Reshaping a minibinder against an arsenate reductase

The starting design is an 87-residue minibinder that rests its strands and loops against arsenate reductase from a Methylococcaceae bacterium.

Target sequence: MMITIYGLTNCDTVKKARLWFDERQLEYKFHDIRSGGLTLETLKQFSARLDDWQILLNRKGMTWRKLSPEQQKCCTKIETALPLIAQNRTLMKRPVIDNGVVLLVGFDTRMYEKHLL

Starting binder: EVKFDFDFSNYDAIEMKEFDGKYIFLADDPDGDEVVLIFDKNGKLLKKVKEDEKFGKKFFYDDEMFNKFMNKDEEFLKEFLEYFLSQ

A model of the two together, with the target as the first chain:
């Protein structure tokens, strides 16, 4: 089972996830989501694998609050939300864990234990 | 020009205000979480705060507080500094 962790290397929750994996001797690849590392096609693939694509959307913080009302309204529909997230990577929650079967969003050890062990 | 003794790699949405000899930053950290950074006049970090119950409820995730910061409301910034530097 190949596991990919999406995020940024200096992200505290990504560090926690990598530690959780290392303690259990789980191998993984790391995918850096810096500029160009998070494409619209990747976001479409993520959203298609989730029961509720809106769990990807980070509404907390400065990036969300600096969006115009029209841009925030775009985030009520997937077709307009995903391009906006691609343009503003901070709007995506991290880490995102892909084990080839399921996609897990955020640092959640209960979900990790259920799906990755 | 002030050089800040801090690694801003992968911080986003950075906004800074100078007030009362301090530099006050609001930003999204690499996790995408709102953070407050306060530096002295020489760019040395005095305080870094993320949301928790002790520090965060009054100022984090509040659109009205964000707008006062962005507009450089001086009474707000005085209270802001007193609150965060007293913690």
């Amino acid at each position: 089972m190949m596991i990919t962790i999406y995020g940024l290397t200096n992200c505290d929750t990504v560090k926690k996830a990598r530690l959780w994996f290392d303690e259990r001797q789980l191998e993984y690849k790391f995918h850096d989501i810096r500029s160009g590392g998070l494409t619209l096609e990747t976001l479409k693939q993520f959203s298609a694998r989730l029961d509720d694509w809106q769990i990807l959307l980070n509404r907390k913080g400065m990036t969300w609050r600096k969006l115009s009302p029209e841009q925030q309204k775009c985030c009520t529909k997937i077709e307009t939300a995903l391009p906006l997230i691609a343009q503003n990577r901070t709007l995506m929650k991290r880490p995102v864990i892909d084990n080839g079967v399921v996609l897990l969003v955020g640092f959640d050890t209960r979900m990790y234990e259920k799906h990755l062990l | 020009e002030v050089k800040f003794d801090f690694d801003f790699s992968n911080y986003d949405a950075i906004e800074m205000k100078e007030f009362d000899g301090k530099y006050i930053f609001l930003a999204d950290d690499p996790d995408g979480d709102e953070v407050v950074l306060i530096f002295d006049k020489n760019g040395k970090l005095l305080k870094k705060v993320k949301e928790d119950e002790k520090f965060g409820k009054k100022f984090f995730y509040d659109d009205e507080m964000f707008n006062k910061f962005m507009n450089k409301d001086e009474e707000f910034l005085k209270e802001f500094l007193e609150y965060f530097l007293s913690q």

Every structure and every verdict on binding here comes from computation, not experiment.

The binder's Ala13, Glu15, Leu26, Asp28, Glu34 and Phe66 gather around the target's Met62, and Asp28 also hydrogen bonds to target Met62 and Thr63. Binder Pro30 and Asp31 lie along the target stretch from Asn10 to Thr13. Salt bridges join binder Asp12, Glu15 and Glu34 to target Arg89, Lys66 and Arg65, respectively. Each variant is built on the best design so far, called the baseline, and compared with it.

Variant 1. With A13H, A27T, D28E and P30G together, the design ranks far worse. It has no reliable pose, so only the old contacts offer clues. Binder Asp28 hydrogen bonds to the backbone of target Met62 and Thr63, an arrangement that a longer glutamate may overshoot, and glycine could loosen the loop that Pro30 stiffens. No single swap can be blamed, and none is kept.

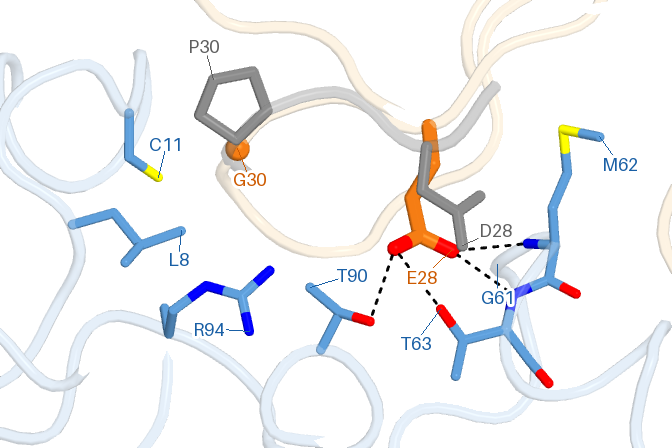
D28E and P30G near target Cys11, Met62, Thr63 and Arg94, with old side chains gray, new ones orange and target residues blue. Throughout, dashed lines are the polar contacts of just the one model drawn; the text counts only contacts that most of the models share.

Variant 2. D31N, F60V, D62N and F66Y send computed binding sharply down, and the binder cannot be placed with confidence. Its Asp31 had hydrogen bonded to the backbone of target Asp12 and Thr13, which neutral asparagine may do less well. Tyrosine also adds a hydroxyl where binder Phe66 lay against target Met62 and Arg65. Either could contribute, and the baseline stands.

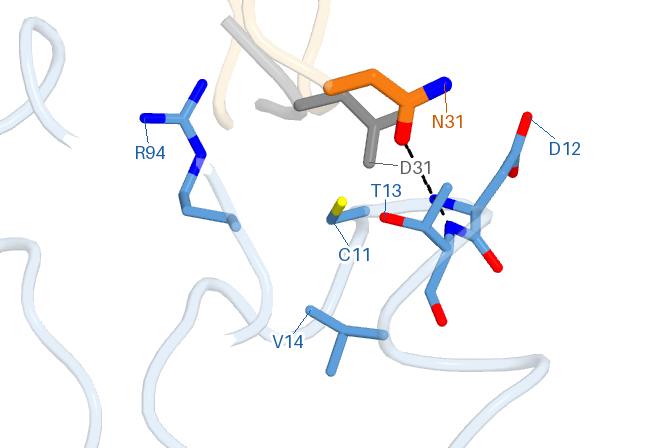
D31N beside target Cys11, Asp12 and Thr13.

Variant 3. A13G, Y61M and E82D leave the ranking about level. Binder Gly13 only grazes target Met62, while Met61 trades the tyrosine's contact with target Lys60 for packing and a backbone hydrogen bond with Arg65. Binder position 82 has no lasting contact either way. Small gains and losses may cancel, and the swaps are not adopted.

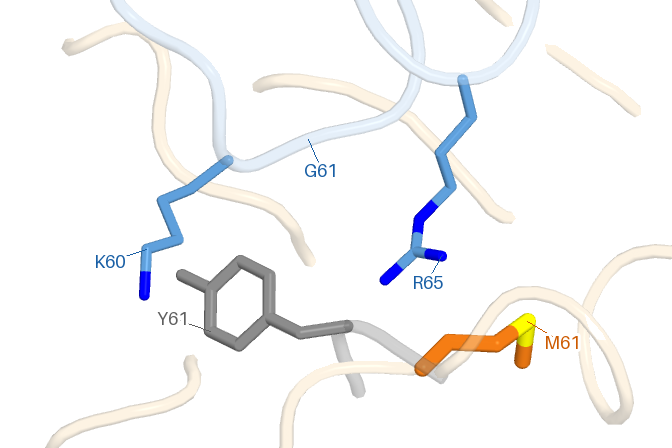
Y61M with target Lys60, Gly61 and Arg65.

Variant 4. The set E15D, A27M, D62Y and F66A ranks much worse and yields no trustworthy pose. Shortening binder Glu15 may strain its salt bridge with target Lys66, and alanine removes the ring that covered target Met62 and Arg65. These explanations are plausible but untested individually. All four swaps are dropped.

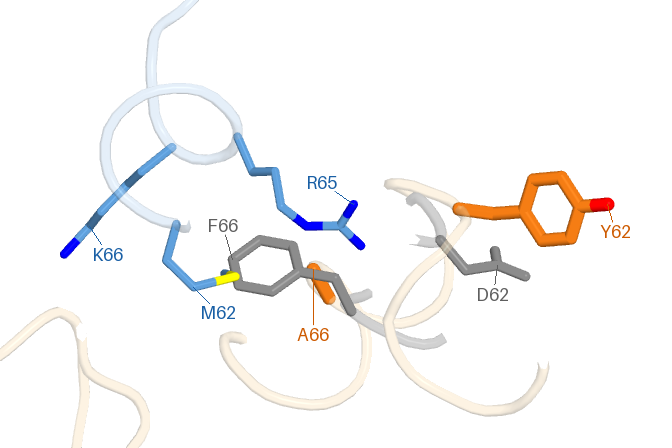
F66A and D62Y near target Met62, Arg65 and Lys66.

Variant 5. After D28S, D31E, E34I and F66W, computed binding falls steeply. The placement is too uncertain to reveal new contacts. The set alters both binder aspartates that hydrogen bond to the target backbone, along with two residues touching target Met62, so there are several possible causes. The baseline is unchanged.

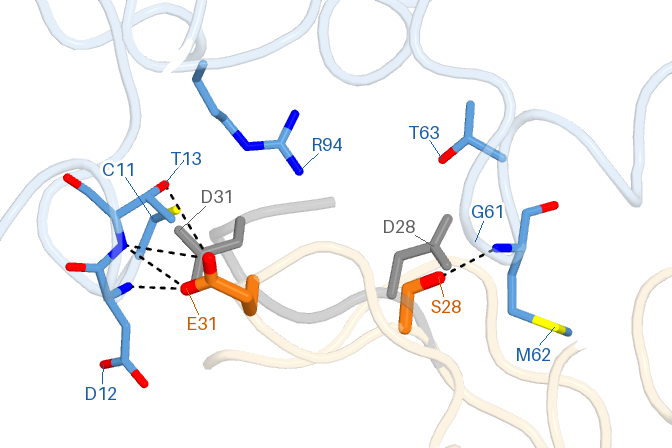
D31E and D28S with target Asp12, Thr13, Met62 and Thr63.

Variant 6. Combining P30Q, D31W and Y61K gives a far worse rank, again without a dependable pose. Binder Pro30 and Asp31 had fitted against target Cys11 and its neighbors. Tryptophan is much bulkier than aspartate and cannot accept hydrogen bonds as a carboxylate does, which may be part of the cause. The set is discarded.

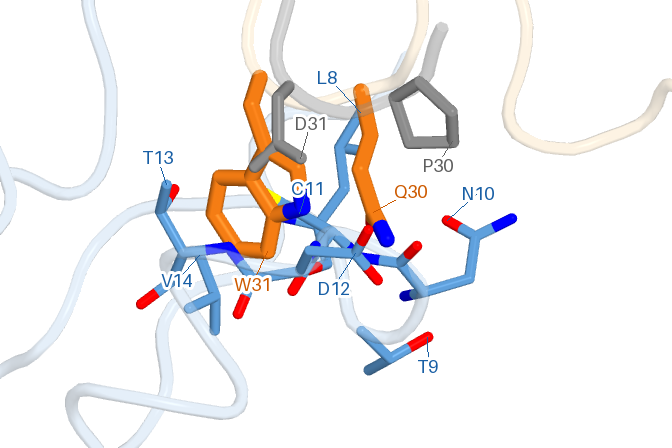
D31W and P30Q, laid onto the earlier design's pose, near target Asn10, Cys11, Asp12 and Thr13.

Variant 7. With S9E, N10D, D12E and E34M, computed binding goes up. Binder Asp10 still hydrogen bonds to target Asn10 and adds a salt bridge with Arg34. Binder Glu12 keeps the bridge to target Arg89, though the hydrogen bond to Thr90 goes, and Glu9 only brushes target Asn10. Binder Met34 gives up a salt bridge to lie against target Met62 and Arg65. The new charge pair and the greasier side chain may both help, but their shares are unknown. All four swaps enter the baseline.

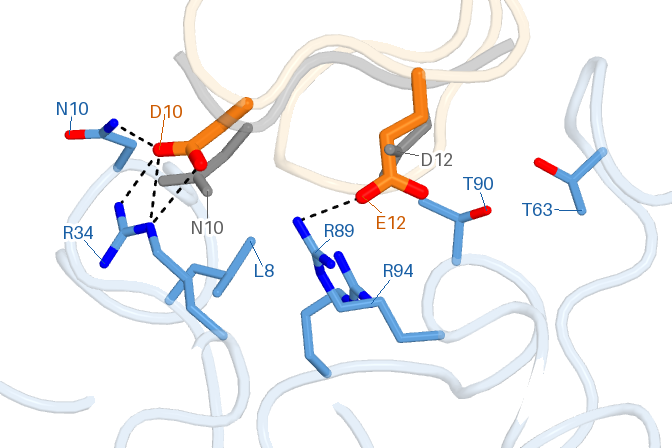
N10D and D12E with target Asn10, Arg34, Arg89 and Thr90.

Variant 8. D10E, made alone, ranks worse. Binder Glu10 retains the salt bridge with target Arg34, and Glu9 forms one too, but the hydrogen bond to target Asn10 now goes to its backbone. Since the charge is unchanged, the extra methylene probably makes for a poorer fit. Asp10 stays.

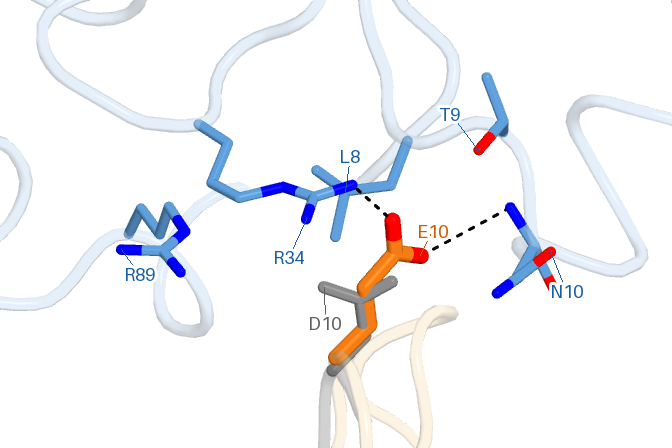
D10E near target Leu8, Asn10 and Arg34.

Variant 9. D62L raises computed binding. In the baseline, binder Asp62 has no persistent contact, whereas leucine lies against target Arg65. Binder Asp63 also gains a salt bridge with that arginine, and Met34 reaches target Gly61. Arginine has a hydrocarbon stem beneath its charged tip, so a nonpolar neighbor and an acidic one can plausibly serve it together. Leu62 is carried forward.

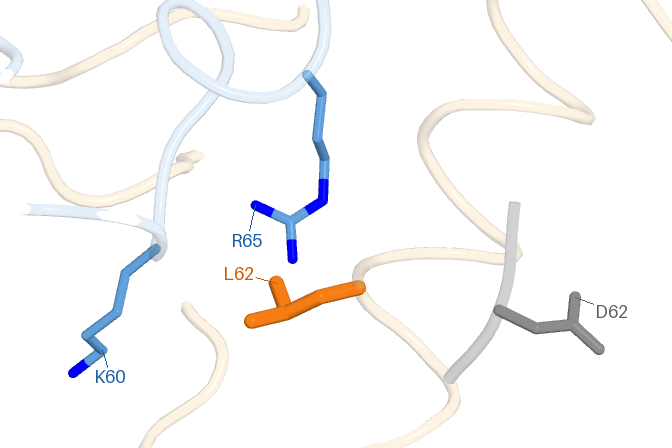
D62L beside target Lys60 and Arg65, with the old binder laid onto the new pose.

Variant 10. F55K, F60N and E75K make no real difference to the rank. None of these binder positions holds a steady contact with the target before or after, which fits the flat result. The baseline remains as it is.

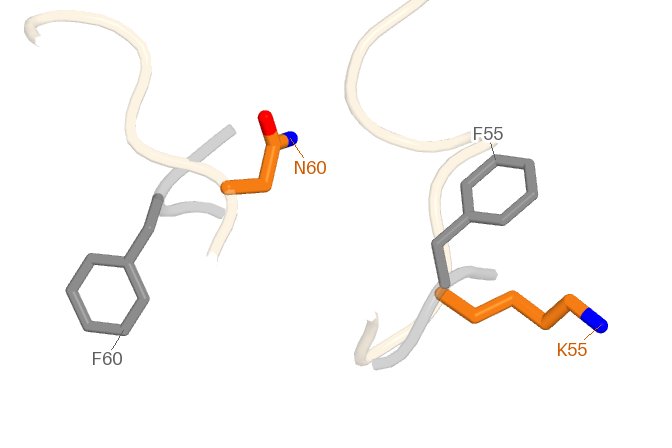
F60N and F55K, with no target residue close enough to draw.

Variant 11. With E12H, computed binding goes down. Binder His12 touches target Thr90 but loses the salt bridge with Arg89, and binder Asp28 slips off Thr90. Elsewhere, target Asp12 gains a bridge to binder Lys50 but also a like-charged neighbor in Asp29. A mostly neutral histidine appears to be a poor replacement for an acid facing arginine, and Glu12 is retained.

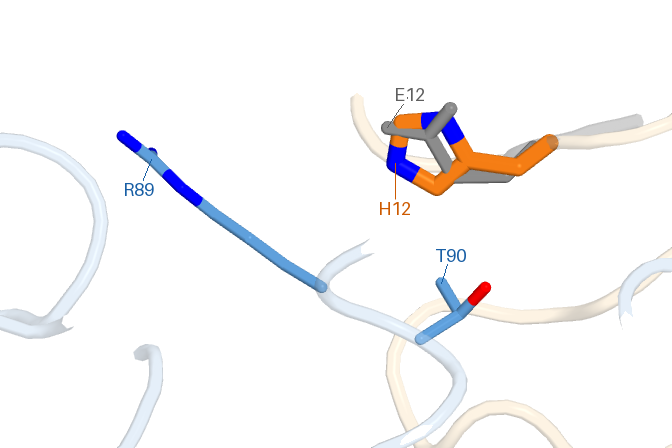
E12H with target Arg89 and Thr90.

Variant 12. P30K ranks far worse. Lysine still rests on target Asn10 and Cys11, but the backbone hydrogen bond to target Arg94 passes to binder Asp31. Binder Asp10 loses target Leu8 and Arg34, and Asp28 loses Thr90. These scattered losses suggest that proline shapes the loop for its neighbors, and a positive charge may also be unwelcome near the target's arginines. Pro30 stays.

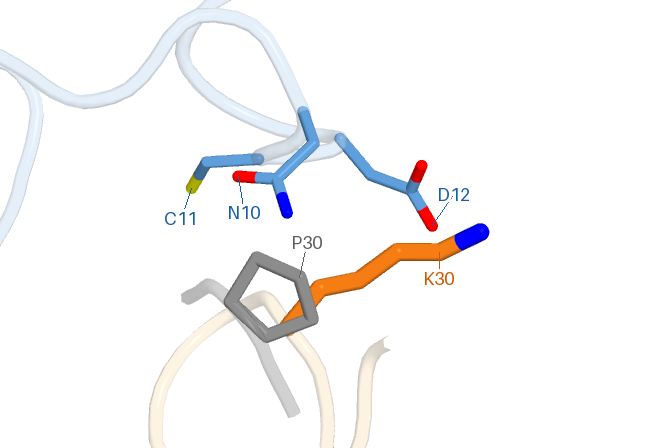
P30K against target Asn10, Cys11 and Asp12.

Variant 13. D31L brings a large drop in computed binding. Leucine touches target Cys11 and Thr13 but makes none of the aspartate's hydrogen bonds, and binder Pro30 loses contact with target Asn10. Target Asp12 and Thr13 begin a helix, where exposed backbone NH groups favor a carboxylate partner. That benefit seems to outweigh any repulsion between binder Asp31 and target Asp12, so the aspartate is kept.

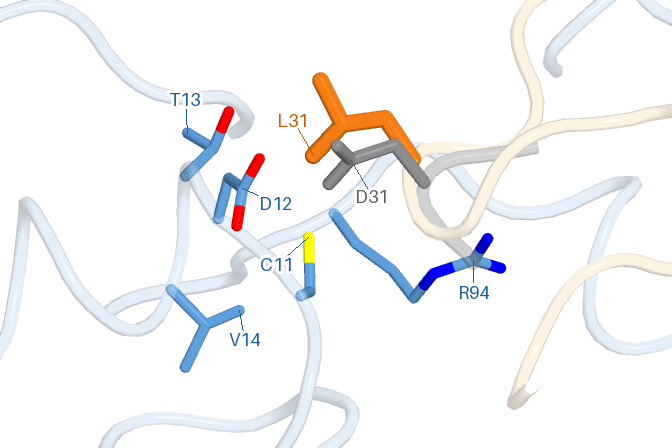
D31L with target Cys11, Asp12, Thr13 and Val14.

Variant 14. Under D10Y, the design ranks worse. Binder Tyr10 lies against target Asn10 and Arg34 and hydrogen bonds to the latter, but the salt bridge, the hydrogen bond to Asn10 and the contact with Leu8 are gone. Taken with the glutamate result, this suggests that the position needs both a negative charge and a short reach. The swap is set aside.

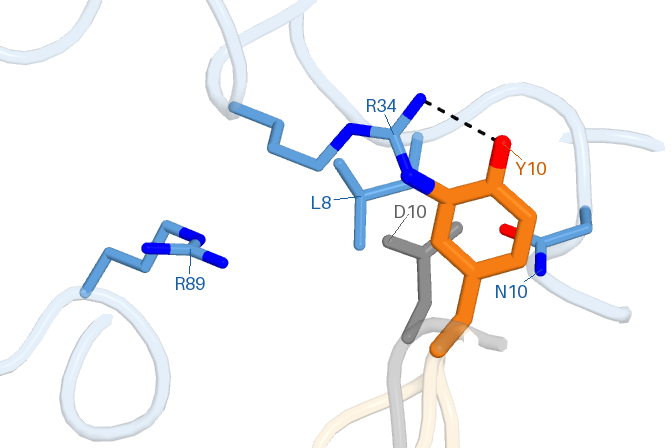
D10Y among target Leu8, Asn10 and Arg34.

Variant 15. D31A lowers computed binding. Alanine hardly reaches target Cys11, Thr13 or Arg94, and the aspartate's hydrogen bonds disappear. The loss is smaller than with leucine, perhaps because alanine simply vacates a polar site while leucine pushes nonpolar bulk into it. Binder Asp31 remains.

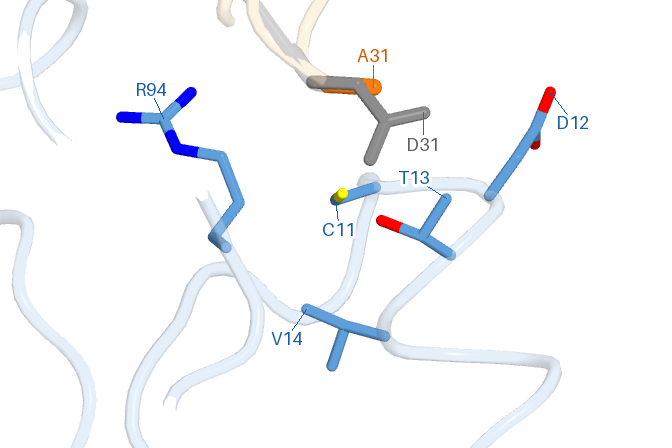
D31A near target Cys11, Thr13 and Arg94.

Variant 16. The charge reversal E15K ranks worse. Binder Lys15 still touches target Met62, but it faces Lys66 with a like charge where there had been a salt bridge. New contacts from binder Asp33 and Met34 to target Lys60 apparently do not make up for this. The baseline keeps Glu15.

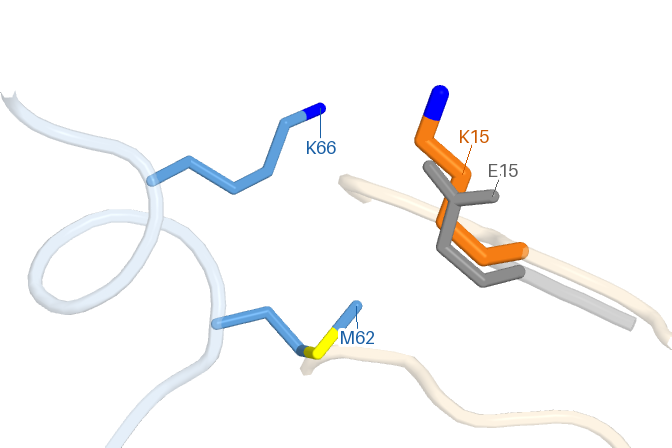
E15K beside target Met62 and Lys66.

Variant 17. With F60N, Y61D and F80L, computed binding rises. None of these binder positions touches the target steadily, before or after. Binder Lys50 gains a salt bridge with target Asp12 while Asp29 moves near that same acid, but both changes also accompanied the poorer E12H variant. The contacts therefore do not explain the gain. All three swaps join the baseline.

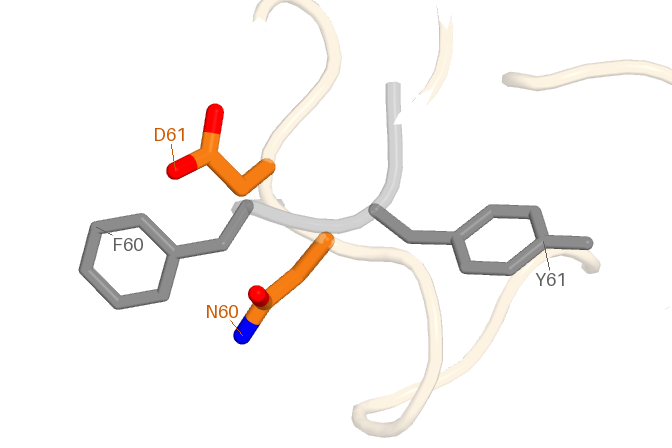
F60N and Y61D, with no target residue near enough to show.

Variant 18. F55K, E64K and F84I leave computed binding essentially unchanged. These binder positions make no lasting contact with the target in either form, and a new touch between binder Ala13 and target Lys66 brings no evident benefit. The swaps are not carried forward.

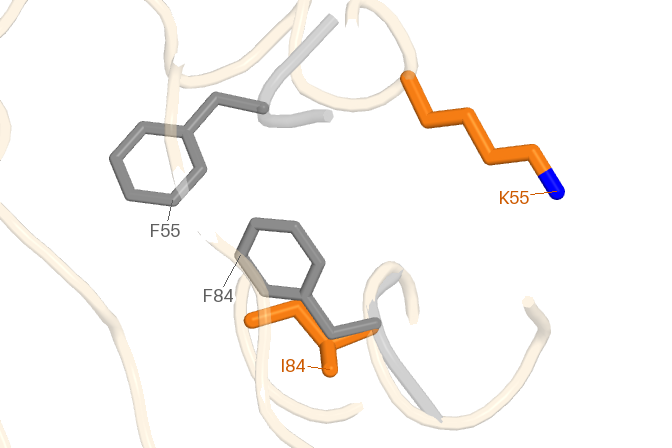
F55K and F84I, with the old binder laid onto the new pose and no target residue within drawing range.

Variant 19. L26A, A27G, D33R and M34G together rank far worse. Binder Ala26 still meets target Met62, but Gly34 loses that contact and only skims Gly61, and Arg33 scarcely reaches target Thr13. Thinner cover around Met62 is a likely cost, and two glycines may weaken the binder's strands, though no swap is isolated. The baseline holds.

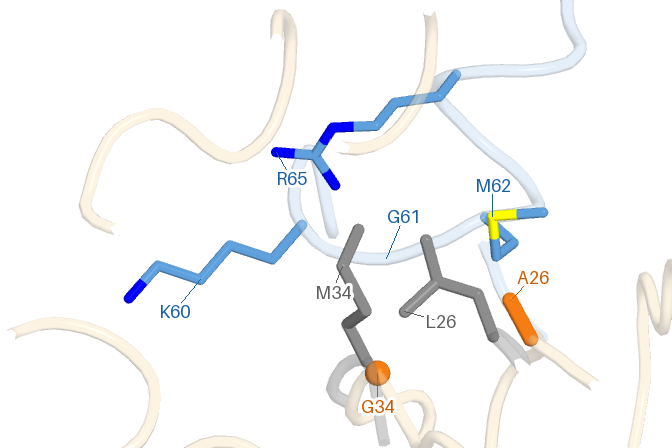
M34G and L26A near target Gly61, Met62 and Arg65.

The best design overall is variant 17, which ranks far better than the start and has a confidently predicted interface. It carries S9E, N10D, D12E, E34M, F60N, Y61D, D62L and F80L.

Final binder: EVKFDFDFEDYEAIEMKEFDGKYIFLADDPDGDMVVLIFDKNGKLLKKVKEDEKFGKKFNDLDEMFNKFMNKDEEFLKELLEYFLSQ

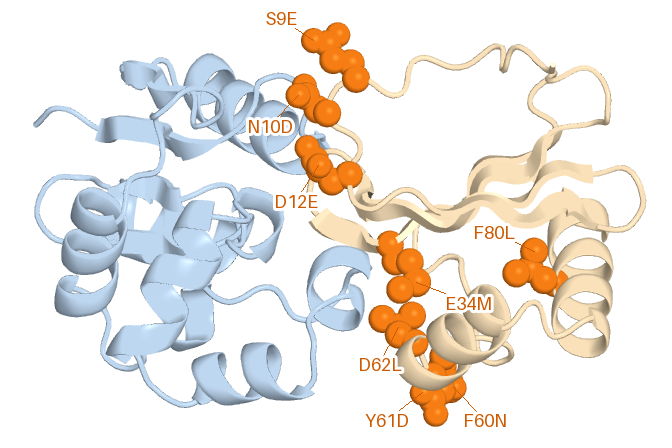
The final complex, with the target pale blue, the binder pale orange and side chains that differ from the start as orange spheres.

For this target, the predictions favor acids placed against its basic residues: binder Asp10 at Arg34, Glu12 at Arg89, Glu15 at Lys66 and Asp63 at Arg65. Length matters as well as charge at position 10, where aspartate outranks both glutamate and tyrosine. The binder's loop is best left with Pro30 against target Asn10 and Cys11, and Asp31 bonded to the start of the helix at target Asp12 and Thr13. Binder Asp28 makes similar backbone bonds at target Met62 and Thr63, although it is never changed alone.

The predictions also favor nonpolar cover, with binder Ala13, Leu26, Met34 and Phe66 around target Met62 and binder Leu62 along target Arg65. Of these, only Leu62 is supported by a single swap. They disfavor lysine at binder positions 15 and 30, histidine at 12, nonpolar replacements for Asp31 and, less certainly, stripping side chains from around the target's Met62.